Student: The target is an Immunity protein 35 domain-containing protein from Actinomadura, possibly just one domain of it, and the binder is an 88-residue minibinder.

Target sequence: MDRCAGPLRHDLQAHPLDRPEAWRRADAWYTRTTGGRPVLLSVESFDHGFIARPAIPPPEAPDHVLIIDRDTAALTLWPAYATDTLATQYGRYRRGEL

Starting binder: MDLKEVILKLLSRFSKVADDVDLAEEDDNQVTIIISKGERDYTLDVYEKPDGRLRFYLEKDGNSNNVIYVDTDPDEVDAVIDQLVQVI

Modelled complex:
Amino acid sequence: MDRCAGPLRHDLQAHPLDRPEAWRRADAWYTRTTGGRPVLLSVESFDHGFIARPAIPPPEAPDHVLIIDRDTAALTLWPAYATDTLATQYGRYRRGEL
Amino acid sequence: MDLKEVILKLLSRFSKVADDVDLAEEDDNQVTIIISKGERDYTLDVYEKPDGRLRFYLEKDGNSNNVIYVDTDPDEVDAVIDQLVQVI
């Protein structure tokens, strides 16, 4: 049996994530979800990273937005709350309070 | 579709909905268009990537915290332009 490598460690960052890189990660996620159709993504910065969501609301609302962590590059899914709510909830999440 | 064709489409399409459209910078693989509508200015950058896809980058003047991005294949450019026109 061939030896398999363990899980890849590809979410480590040597320096803080910038907005274009956050967008590229969010775009990759949405590309898989939409079957490759282009999705205009609004990428908004906040203290802990970036919030990515479709710039044009779809006829049926998506049930999530993406947060990309500035320090770890981790991508997490969140309810489509307003930005201020997401920033607060994500801060609590990072501190282990959720 | 090459970048010059895309520029002409952008100028034509945005001229229909904007107060003014200005080609601020043009390079071999990049263009910047300034769009004025109402009291707002928008900066639209278009970059032709080495793989032939196009990257669109739209920023509303005075709001550096929120930027709209999309990459697209040349055959989807018309749909992307239609969407960009919707967001201004």

Where do they meet?

Tutor: At the target's strand from Leu41 to Ser45, a helix carrying Arg19, Pro20 and Trp23, and loops including Pro38, Leu40, Ala55 and Ile56. All structures and outcomes here are computed, with each verdict resting on a predicted interface score rather than an experiment.

Student: Binder Val67, in the fifth strand, rests against target Arg19 and pairs backbones with Val43. What does p.Val67Thr do?

Tutor: It scores below the parent sequence, with no reliable placement on the target. Threonine has nearly valine's shape, so the polar hydroxyl is probably the problem.

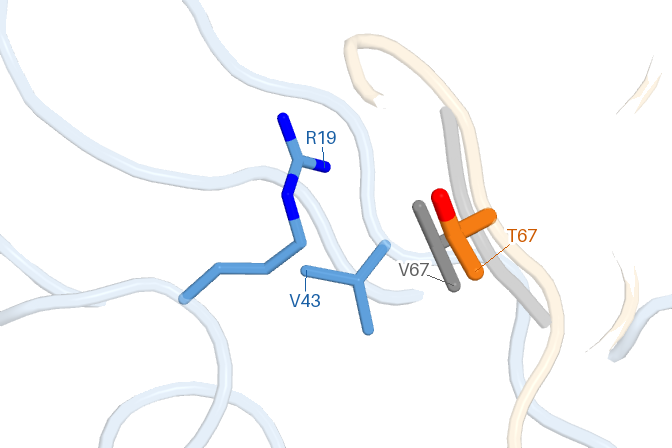
Binder p.Val67Thr near target Arg19 and Val43, with the old side chain gray, the new one orange and target residues blue. Dashes in these pictures mark polar contacts in a single prediction; the description keeps to bonds found in a majority of the models.

Student: What about p.Asn65Glu with p.Thr72Tyr? Loop residue Asn65 hydrogen-bonds to target Arg19 and Ser45, while Thr72 touches target Pro38.

Tutor: The pair is far inferior by the score, and its docking is uncertain. Either the added charge or the added bulk could be responsible.

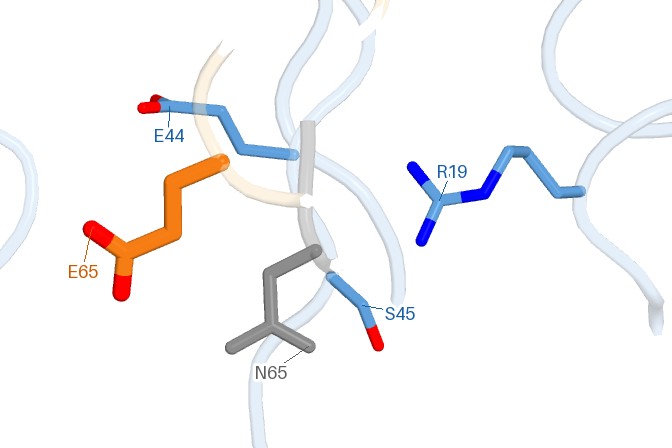
Binder p.Asn65Glu near target Arg19, Glu44 and Ser45.

Student: Binder Asp71 lies against target Trp23, near the similarly charged Asp27. How does p.Asp71Gly fare?

Tutor: It scores far below the parent sequence, without a dependable pose. Any relief of repulsion seems outweighed by losing the side chain or loosening the strand.

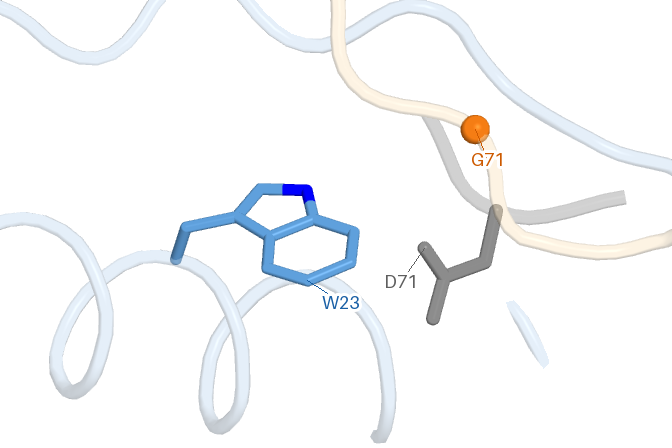
Binder p.Asp71Gly, overlaid on the earlier pose, beside target Trp23.

Student: Strand residue Asn66 hydrogen-bonds to target Ser42 and leans on Glu44. And p.Asn66Leu?

Tutor: That variant is inferior, and its position on the target is unresolved. Leucine's hydrocarbon side chain probably suits these polar neighbours less than an amide does.

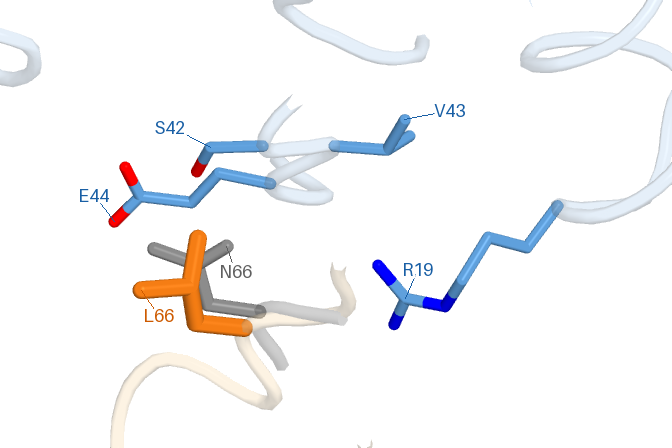
Binder p.Asn66Leu among target Arg19, Ser42, Val43 and Glu44.

Student: Suppose p.Asn66Trp and p.Val67Asp come together, replacing the residues facing target Ser42 and Arg19.

Tutor: The score falls far below that of the parent sequence, and no trustworthy complex emerges. A large ring replaces the amide and a charge replaces valine, but their effects cannot be separated.

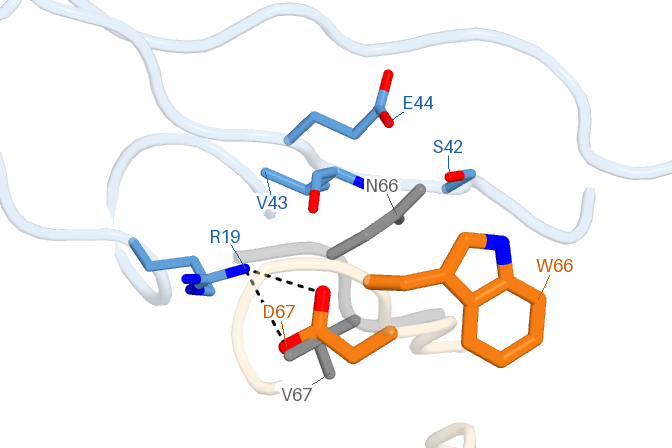
Binder p.Asn66Trp and p.Val67Asp among target Arg19, Ser42, Val43 and Glu44.

Student: Binder Tyr69 contacts target Arg19, Trp23 and Val43 and pairs backbones with Leu41. Gln86, in the second helix, touches target Ile56. What of p.Tyr69Ile with p.Gln86Leu?

Tutor: They score about level with the parent sequence, which stays. Ile69 loses Val43 but keeps the rest and adds a backbone hydrogen bond to Trp23, while Leu86 makes no consistent contact. Binder Val70 and Thr72 lose target Val39 and Pro38 respectively, so gains and losses may cancel.

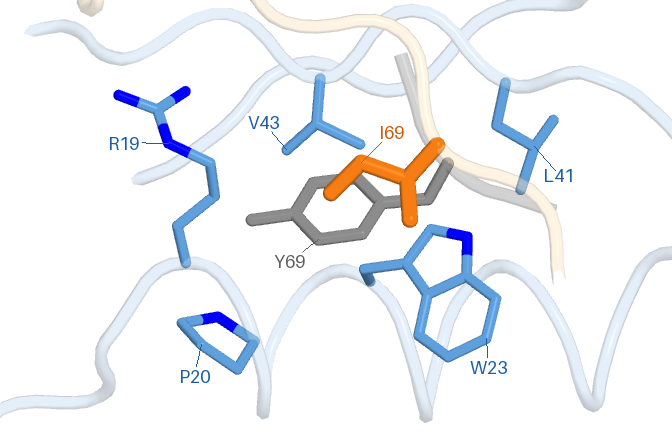
Binder p.Tyr69Ile among target Arg19, Pro20, Trp23, Leu41 and Val43.

Student: And p.Ser64Thr with p.Gln86Leu? The backbone of loop residue Ser64 bonds to target Arg19, and Gln86 meets Ile56.

Tutor: Essentially a tie, so neither is kept. Both contacts persist, and a bond made through the backbone plausibly tolerates an extra methyl group.

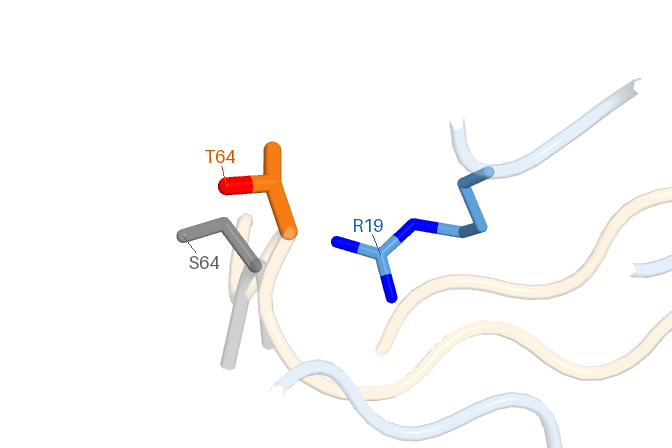
Binder p.Ser64Thr beside target Arg19.

Student: What does p.Asp71Lys do, reversing the charge beside target Trp23 and Asp27?

Tutor: By the score it is far inferior, with no credible docking. Target Arg24 is also nearby and might repel lysine, though that would not explain glycine's result.

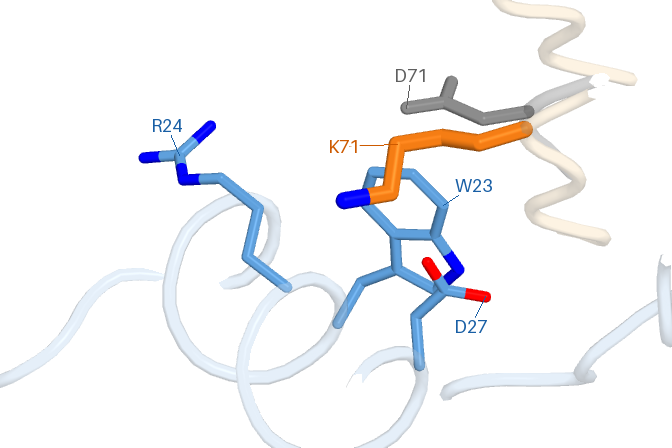
Binder p.Asp71Lys, overlaid on the earlier pose, near target Trp23, Arg24 and Asp27.

Student: How about p.Tyr69Phe, removing the hydroxyl from the ring that meets target Arg19, Trp23 and Val43?

Tutor: It scores far above the parent sequence and takes its place. Phe69 now lies against Pro20 and Trp23, keeps the Leu41 pairing and adds a backbone hydrogen bond to Trp23. Binder Val70 reaches Trp23 and Gln83 bonds to target Leu40's backbone, although some contacts go, including Asn66's bond to Ser42. A wholly nonpolar ring probably fits better against proline and tryptophan.

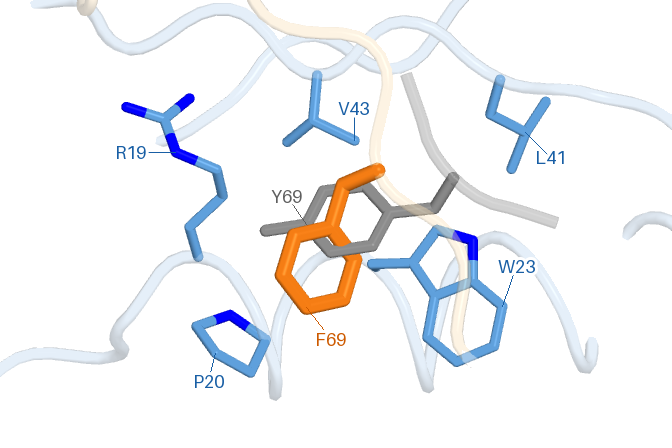
Binder p.Tyr69Phe among target Arg19, Pro20, Trp23, Leu41 and Val43.

Student: With Phe69 in place, binder Asp71 still touches target Trp23. What happens with p.Asp71Tyr?

Tutor: The variant lands far below the new parent sequence and cannot be placed with confidence. Small, positive and aromatic replacements have all lost, suggesting something specific to aspartate that its contacts do not explain.

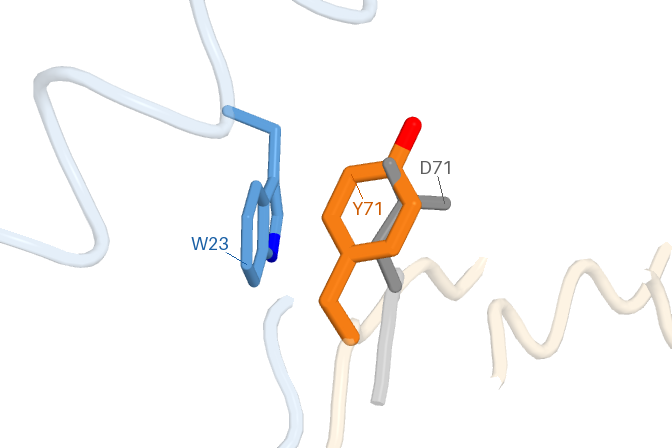
Binder p.Asp71Tyr beside target Trp23.

Student: Helix residue Glu76 now has no regular contact with the target. What about p.Glu76Tyr?

Tutor: It is far inferior by the score. Tyr76 reaches target Arg37 and Pro38, and Asn66 regains Ser42, but the Phe69 bond to Trp23, Val70's contact with Trp23 and the Gln83 bond to Leu40 disappear. The new contact may pull the binder out of its better arrangement.

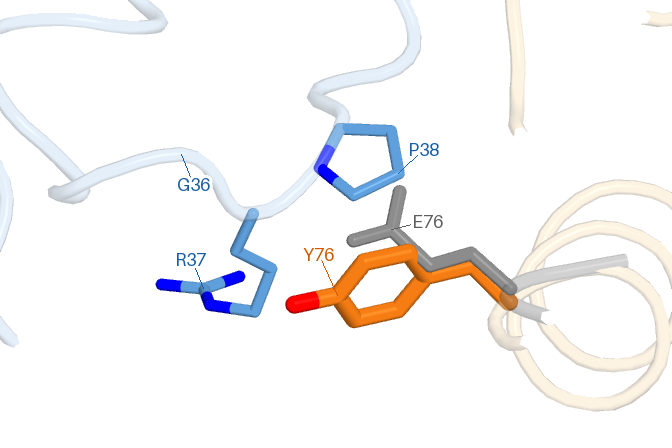
Binder p.Glu76Tyr near target Gly36, Arg37 and Pro38, with the old binder overlaid on the new pose.

Student: Helix residue Gln83 touches target Leu40 and Ile56 and bonds to Leu40's backbone. How does p.Gln83Asn compare?

Tutor: It scores below the parent sequence. Asn83 still touches both residues but loses the hydrogen bond, presumably because its amide falls one carbon short.

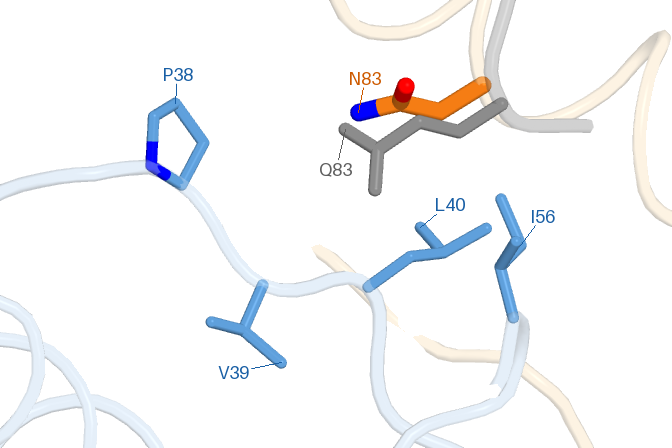
Binder p.Gln83Asn near target Pro38, Val39, Leu40 and Ile56.

Student: Strand residue Ile68 nestles against target Leu40, Ser42 and Ala55. And p.Ile68Thr?

Tutor: Far inferior, with the pose left in doubt. A smaller, polar side chain probably covers this largely hydrophobic patch poorly.

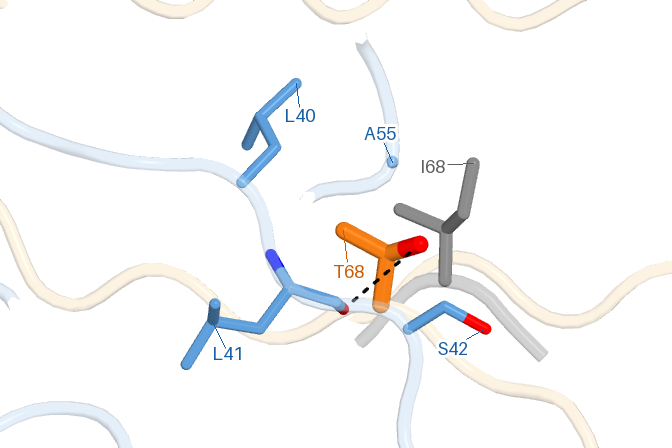
Binder p.Ile68Thr among target Leu40, Leu41, Ser42 and Ala55.

Student: What of p.Tyr57Leu with p.Asp71Lys? Tyr57, in the fourth strand, only grazes target Arg19, and Asp71 contacts Trp23.

Tutor: Together they score far below the parent sequence and yield no convincing complex. Lys71 alone was already costly in the starting binder, so this says little about Leu57.

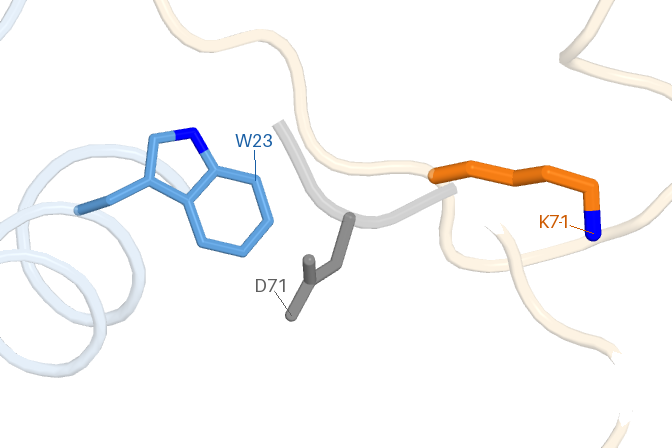
Binder p.Asp71Lys, overlaid on the earlier pose, beside target Trp23.

Student: How does p.Val67Ala do, where valine meets target Arg19 and pairs with Val43?

Tutor: The score puts it far below the parent sequence, and the docking is unreliable. Alanine is nonpolar, so size and valine's preference for strands probably matter too.

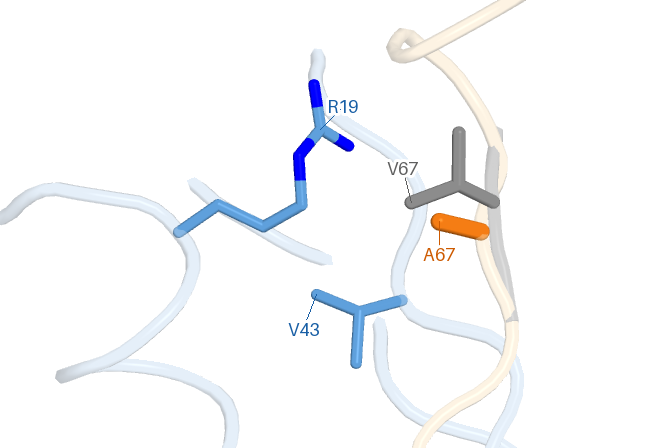
Binder p.Val67Ala near target Arg19 and Val43.

Student: And p.Val67Glu, putting an acid where valine touches target Arg19?

Tutor: It is also far inferior, with no settled pose to show a salt bridge. Valine probably packs against the arginine's hydrocarbon stem, a role that suits a branched, nonpolar residue.

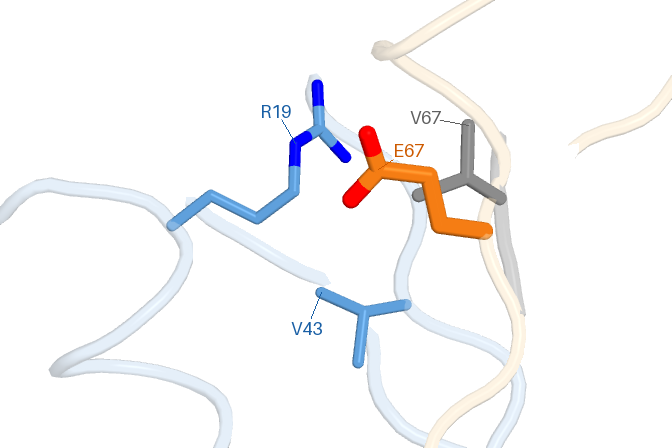
Binder p.Val67Glu near target Arg19 and Val43.

Student: What about p.Asn65Tyr with p.Leu84Tyr? Asn65's backbone bonds to target Arg19 and Ser45, and helix residue Leu84 touches target Leu40.

Tutor: This variant is superior by the score and becomes the parent sequence. Both tyrosines retain those contacts, and Asn66 recovers its bond to Ser42. The rings may steady the interface, but the contacts hardly explain the gain, and neither substitution can be credited alone.

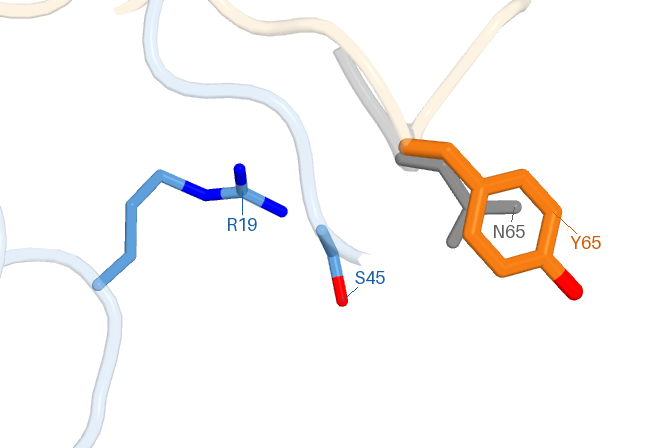
Binder p.Asn65Tyr near target Arg19 and Ser45.

Student: Binder Asn66 again bonds to target Ser42 and touches Glu44. What does p.Asn66Val do?

Tutor: It scores far below the parent sequence. Val66 keeps Glu44 but loses the Ser42 bond, and Phe69 shifts toward Val43, giving up Pro20 and its bond to Trp23. As with leucine, a nonpolar residue seems ill suited here.

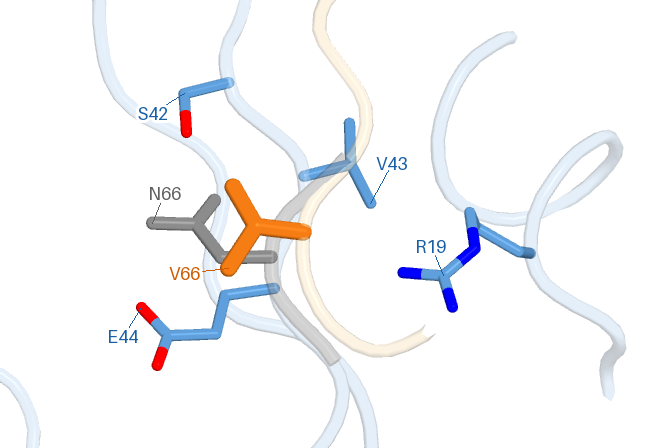
Binder p.Asn66Val among target Arg19, Ser42, Val43 and Glu44.

Student: Which design is best overall?

Tutor: The one carrying p.Asn65Tyr, p.Tyr69Phe and p.Leu84Tyr. It scores far above the start, and its interface is confidently predicted.

Final binder: MDLKEVILKLLSRFSKVADDVDLAEEDDNQVTIIISKGERDYTLDVYEKPDGRLRFYLEKDGNSYNVIFVDTDPDEVDAVIDQYVQVI

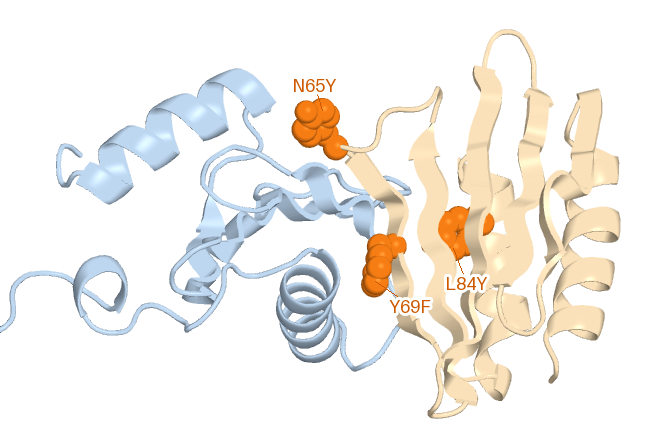
The final complex, with the target pale blue, the binder pale orange and side chains that differ from the start as orange spheres.

Student: So what does this target want from a binder?

Tutor: The predictions favor backbone pairing from binder positions 65, 67 and 69 to target Ser45, Val43 and Leu41. Along that stretch, they favor asparagine at 66 facing Ser42, valine at 67 against Arg19, isoleucine at 68 over Leu40 and Ala55, and phenylalanine at 69 against Pro20 and Trp23. Aspartate is preferred at 71, and glutamine at 83, where it reaches Leu40's backbone. Tyrosines at 65 and 84 are favored as a pair, while 64 and 86 appear tolerant of the changes tried.

The predictions argue against nonpolar residues at 66, smaller, polar or acidic ones at 67, threonine at 68, a shorter amide at 83, and replacing Asp71 merely because a like charge is nearby. They also disfavor tyrosine at 76, whose extra contacts come with losses at target Trp23 and Leu40.